# Design review: a minibinder for ribosomal protein uL22

Target, large ribosomal subunit protein uL22 from Myxococcia (possibly one domain of it): MTEQKKPKREKAKAEARKQARQDGPVTARLQAARISARKVRVLADVVRGMPVGEAITVLSFQQRAGAPLLQRVLHSAVANADQRKLDIDQLVVADVQIDKAGVMRRHLPRAHGRATPIRKQLAHITVKLAAPAAE

Starting binder, 78 residues: PTHAAMVTQAQVETAENMVAHFKANFPQFKDETDRVDAILQEKMARLAVDPGAVSVAEMKRFIQTLLNLLARFQRESQ

The predicted pose of the binder on its target:
């Protein structure tokens, strides 16, 4: 009963969307990165719209803590594009989305730090690579 | 999206750090480095008076110029 709730029509639509997605943006995501969304958004503004190789290069000139994290996500996106056999030199950072992912509020596992609770902001980082608009 | 038409501190810092990198690593290209440094200082002076005086597009074109120089300096230093 529960497994048969997945309609066969949805599979046909999913296959059509999958085929269209083969020509769509290449996506990579880093979930729950240990950095605040605000700090990463500053860097996203620098690289949004840049060719992906240049984006990775300019992040090397940033000393902000989120730069290595955004570079990691961009490298993952490049690897995904390479698996699709896309030409990396034709890809730009079409979108960078940063979402708050909550906070890490657990006490230390061994110390149960009652006097020093740990509160670390987390962020989800999503990058999309695409070819520049035609024409 | 509402990333506005305002140049951010991170964008200015990128350009500053690239020019500093040229000064430190490519002293043989001092004339070109001095030229782009002067342009950067002019843009920073405009931004200090009016944060909208330099558009994001203008700053990104300038950073693109610095990227092109970096690639050239690296190639010609071989």

The site comprised helical target residues, including V42, D45, V46, E54, T57, V58 and F61, and loop residues, including Q62 and R64. The binder faced it with helices 1 and 3. All structures and outcomes here were computed, not measured. Each trial mutated the template, the best binder up to that point, and was compared with it.

## Target F61 and the V58 surface

Trial 1, H21→Y in helix 1, left predicted binding about the same. Tyrosine packed against target F61 as histidine had, suggesting that either ring could serve. The template kept H21.

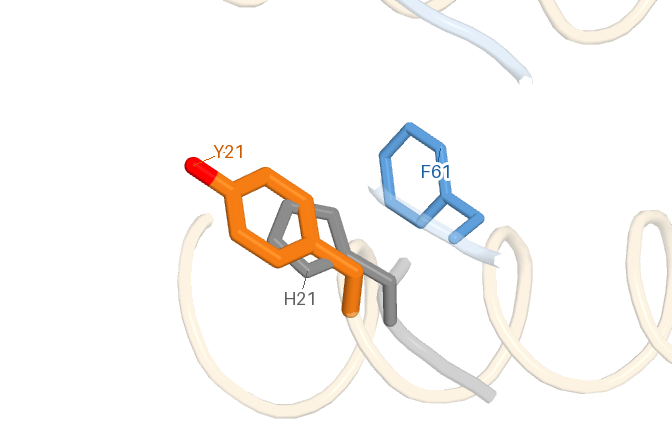
H21→Y beside target F61, with the old side chain gray, the new one orange and target residues blue. Here and below, any dashes link polar atoms that lie close in one sampled model; only those that persist from model to model count as bonds in the text.

In trial 2, L67→K in helix 3 was strongly disfavored by the calculation. Leucine had rested against target E54, T57 and V58, whereas the variant had no reliable docked position. Even with E54 nearby, a charged side chain apparently could not replace that nonpolar packing.

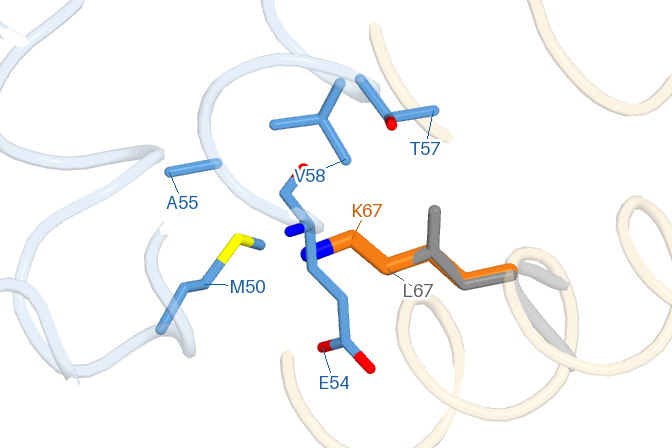
L67→K, overlaid on the template's pose, with target E54, T57 and V58.

T14→R, trial 3, was predicted to bind far more weakly. This helix 1 threonine had packed on target V58 and hydrogen-bonded to Q62. With arginine, no dependable complex emerged, perhaps because a long, charged side chain did not fit there.

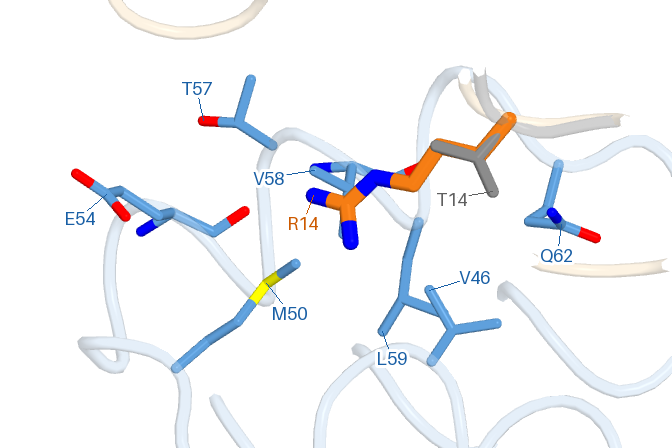
T14→R, overlaid on the template's pose, near target V46, V58 and Q62.

Trial 4 paired M18→G with L67→N and was predicted to weaken binding greatly. Methionine had packed against target F61 and leucine against E54, T57 and V58; the variant's placement was uncertain. Both mutations removed nonpolar surface, but their effects could not be separated.

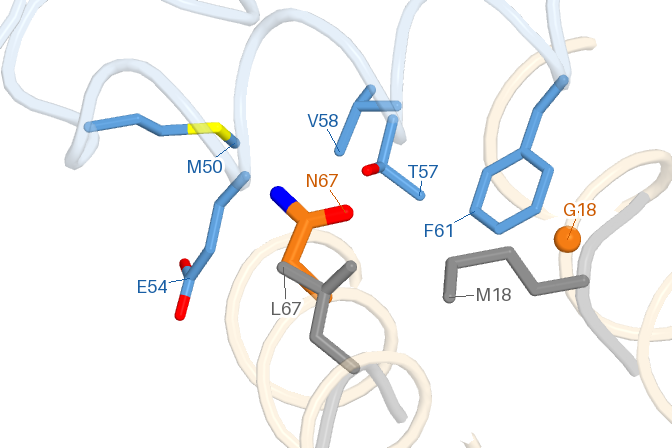
M18→G and L67→N with target E54, T57, V58 and F61.

The calculation favored trial 5, T14→V. Valine gave up the hydrogen bond to target Q62 and packed on both V58 and Q62. It resembles threonine with a methyl in place of the hydroxyl, so nonpolar contact seemed worth more here than that bond. V14 entered the template.

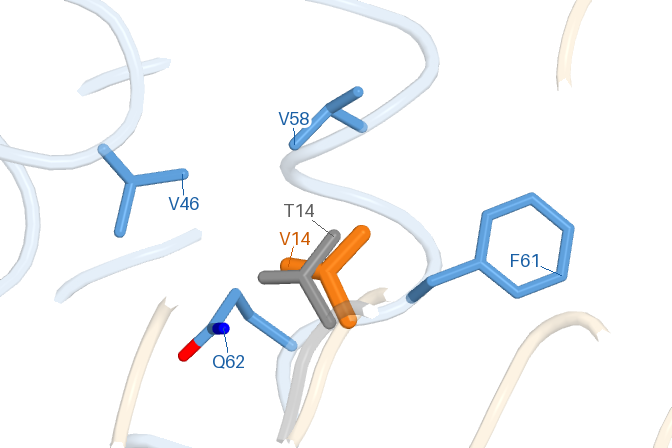
T14→V among target V46, V58, F61 and Q62.

## Target F61 and the adjoining loop

Trial 6, E13→D in helix 1, was predicted to weaken binding. Both acids formed a salt bridge with target R64, so the contacts did not explain the difference. The shorter aspartate may have reached it with poorer geometry.

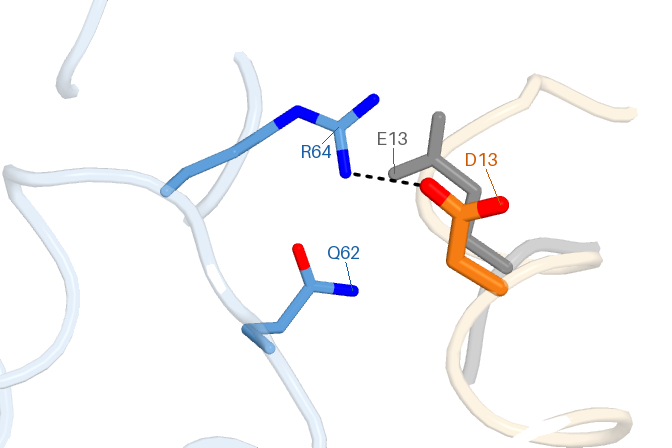
E13→D beside target Q62 and R64.

H21→M was strongly disfavored by the calculation in trial 7, although methionine still packed on target F61. The contacts alone gave no reason. Since tyrosine had been tolerated, a flat ring may suit this position better than a flexible chain.

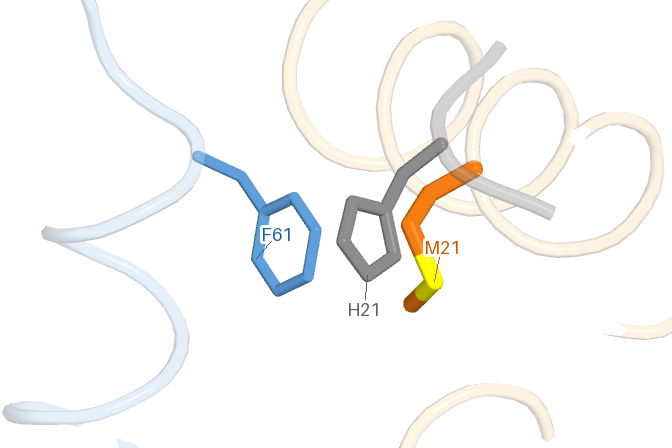
H21→M beside target F61.

Trial 8 combined V14→E and N17→P and was predicted to bind much more weakly, with no trustworthy binding mode. Valine had packed on target V58 and Q62, while asparagine had packed on F61 and hydrogen-bonded to its backbone. A charge against a nonpolar surface or a proline within helix 1 could each have been responsible.

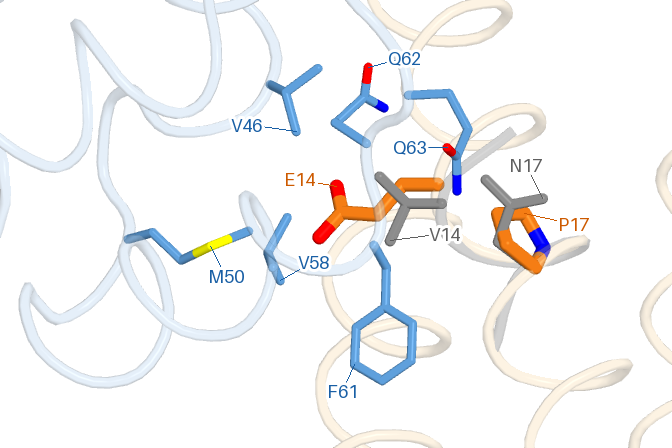
V14→E and N17→P, overlaid on the template's pose, near target V58, F61 and Q62.

In trial 9, V14→T with L67→R was predicted to weaken binding sharply. The variant could not be placed reliably, leaving no clear replacement for valine's packing on target V58 and Q62 or leucine's on E54, T57 and V58. The starting binder had docked with T14, so arginine was the likelier cause, echoing lysine at 67.

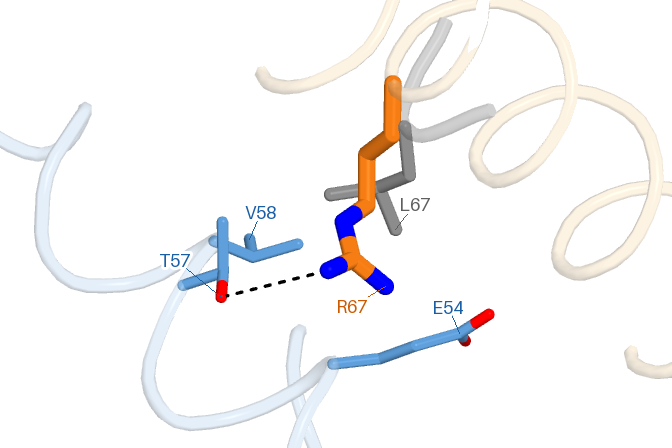
L67→R with target E54, T57 and V58.

The calculation strongly disfavored N17→G in trial 10. Glycine only grazed target F61, losing asparagine's packing and its hydrogen bond to the target backbone. Glycine's flexibility may also have loosened the helix.

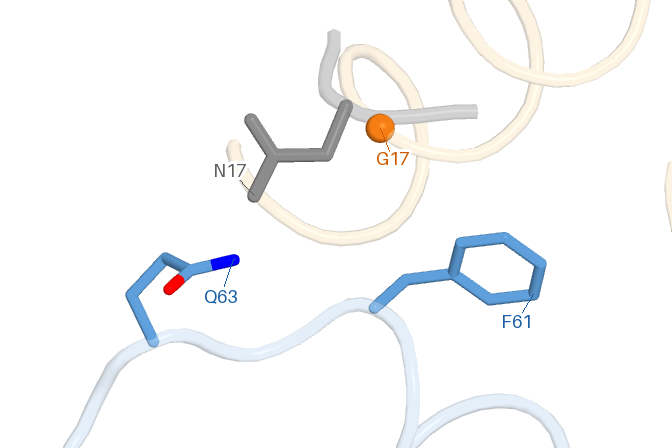
N17→G near target F61 and Q63.

## From target V42 and D45 across to R64

Trial 11, A10→P with K60→R, was predicted to bind more tightly. Proline, in helix 1, kept alanine's backbone hydrogen bond to target Q62 and added packing on V42 and R64. In helix 3, lysine had only brushed target D45 and R48, whereas arginine hydrogen-bonded to the backbone of D45, V46 and R48. Either mutation could have supplied the gain, and both joined the template.

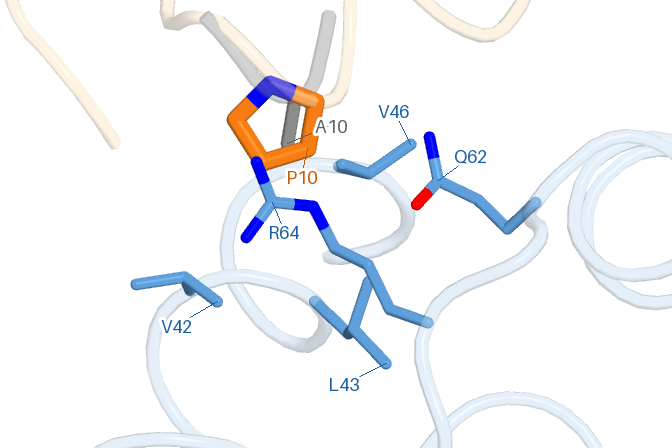
A10→P among target V42, V46, Q62 and R64.

V14→L with M18→R, trial 12, was heavily disfavored by the calculation and yielded no dependable complex. Valine had packed on target V58 and Q62, and methionine on F61. Leucine may have been too bulky, or arginine too polar, but neither was tested alone.

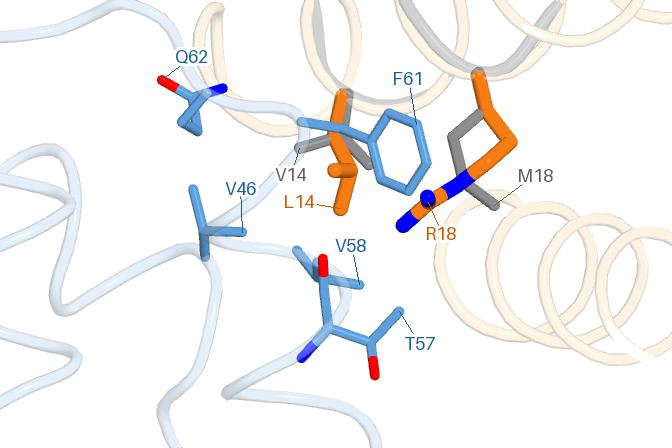
V14→L and M18→R, overlaid on the template's pose, near target V58, F61 and Q62.

Trial 13 introduced E13→F and Q64→Y, and was predicted to bind far more weakly. Phenylalanine packed on target Q62 in place of the salt bridge to target R64, which also lost its contact with binder P10. In helix 3, tyrosine traded glutamine's hydrogen bond to target E54 for packing on M50 and E54. The new packing apparently did not make up for the lost interactions, though neither mutation was isolated.

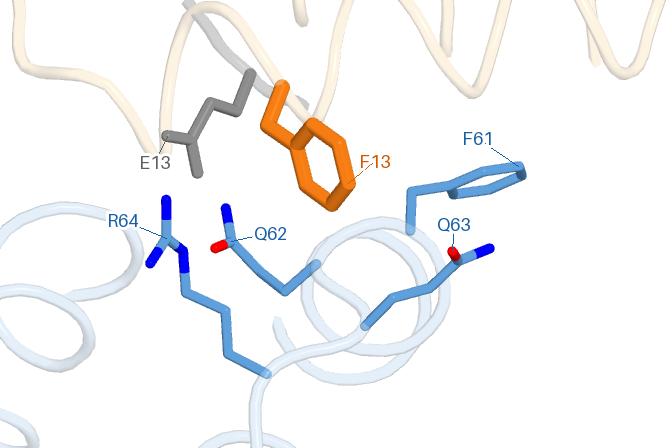
E13→F near target F61, Q62 and R64.

Q11→R in helix 1 was predicted to strengthen binding in trial 14. Arginine retained glutamine's packing on target V46 and added a hydrogen bond to the backbone of D45, plausibly through its longer reach. Binder V14 also gained contact with target F61. R11 was carried into the template.

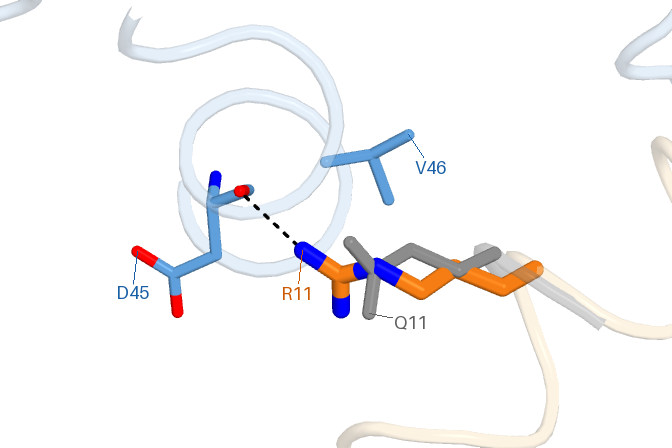
Q11→R beside target D45 and V46.

Trial 15, P10→W, made essentially no difference to predicted binding. Tryptophan kept proline's contacts with target V42, Q62 and R64 and extended to K39 and L43. Binder H3 also picked up packing on target R41 and V42 and a hydrogen bond to D45. Why these additions brought no gain was unclear, and P10 stayed.

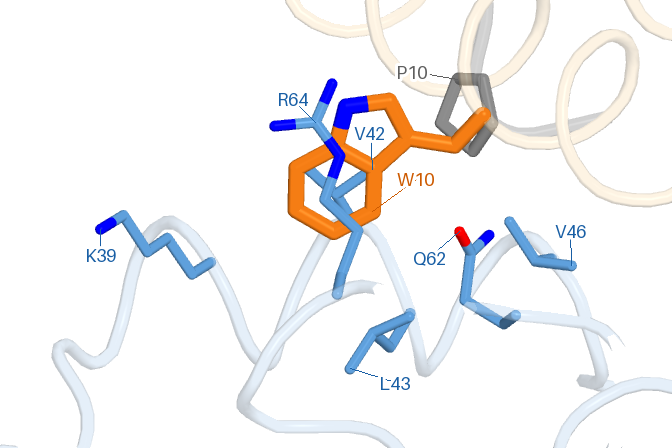
P10→W among target K39, V42, L43, Q62 and R64.

## Around target Q62

The calculation disfavored V14→A in trial 16. Valine had packed against target V58, F61 and Q62, which alanine scarcely reached. Binder P10 gained contact with target V46, but this apparently did not offset the underfilled space.

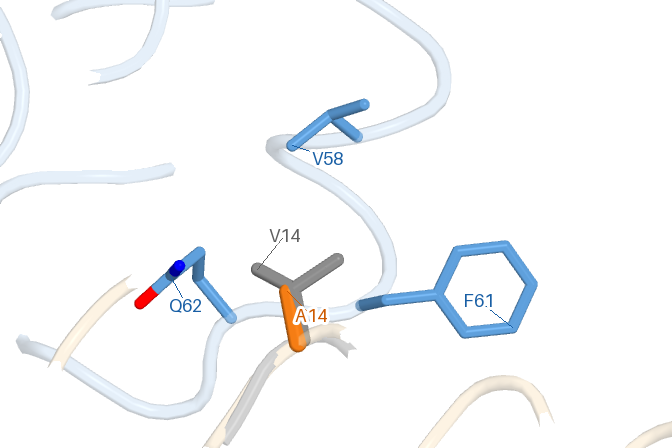
V14→A with target V58, F61 and Q62.

In trial 17, E13→R was predicted to weaken binding greatly. The salt bridge to target R64 disappeared, and the new arginine found no stable partner, probably because like charges repelled. Binder P10 also lost contact with target R64, as did binder V14 with target F61.

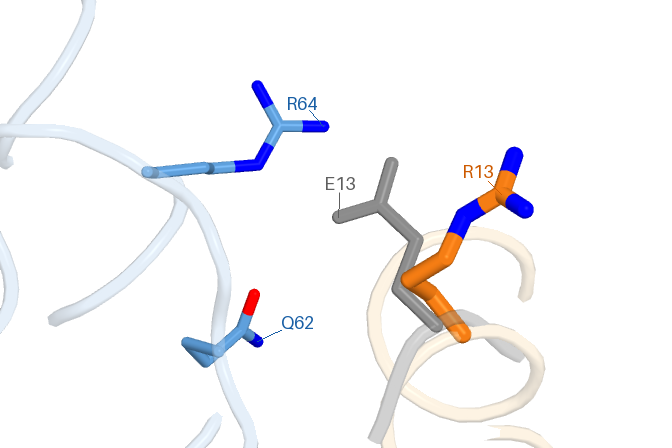
E13→R near target Q62 and R64.

## What the target wants from a binder

The best design came from trial 14 and carried A10→P, Q11→R, T14→V and K60→R. It had a confidently modelled interface and was predicted to bind far more tightly than the starting binder.

Final sequence: PTHAAMVTQPRVEVAENMVAHFKANFPQFKDETDRVDAILQEKMARLAVDPGAVSVAEMRRFIQTLLNLLARFQRESQ

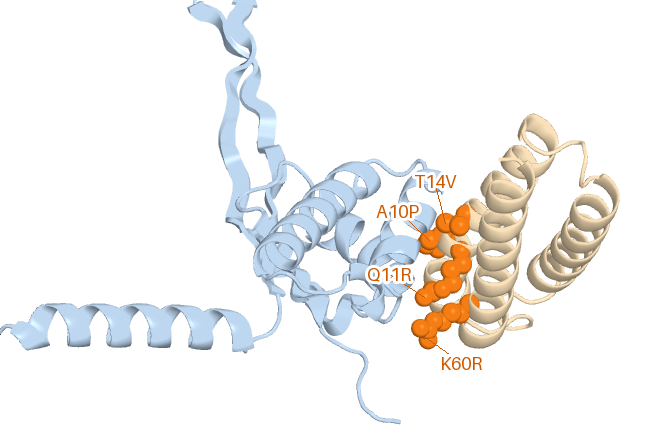
The final complex, with the target pale blue, the binder pale orange and side chains that differ from the start as orange spheres.

The predictions favored close, uncharged packing around target V58 and F61. Binder position 14 did best with a compact, branched, nonpolar side chain: valine outperformed threonine, alanine and arginine. Leucine suited position 67, where lysine alone was strongly disfavored. Target F61 was surrounded by binder N17, M18, H21 and L70. Position 17 favored asparagine, with its bond to the target backbone, over glycine, and position 21 favored a ring. M18 was changed only in pairs and L70 never, so their requirements remained open.

Around this core, the predictions favored glutamate at 13 to pair with target R64, and arginine at 11 to reach the backbone of target D45. Position 10 accepted proline or tryptophan. Binder Q64 supplied a hydrogen bond to target E54, though its value was not isolated. R60 was supported only together with P10, and its contacts were not among those defining the final interface.

The calculations argued against long, positively charged side chains at 14 or 67, against shortening or reversing the charge of E13, and against stripping side-chain bulk from 14 or 17. Extra contacts alone did not guarantee tighter predicted binding.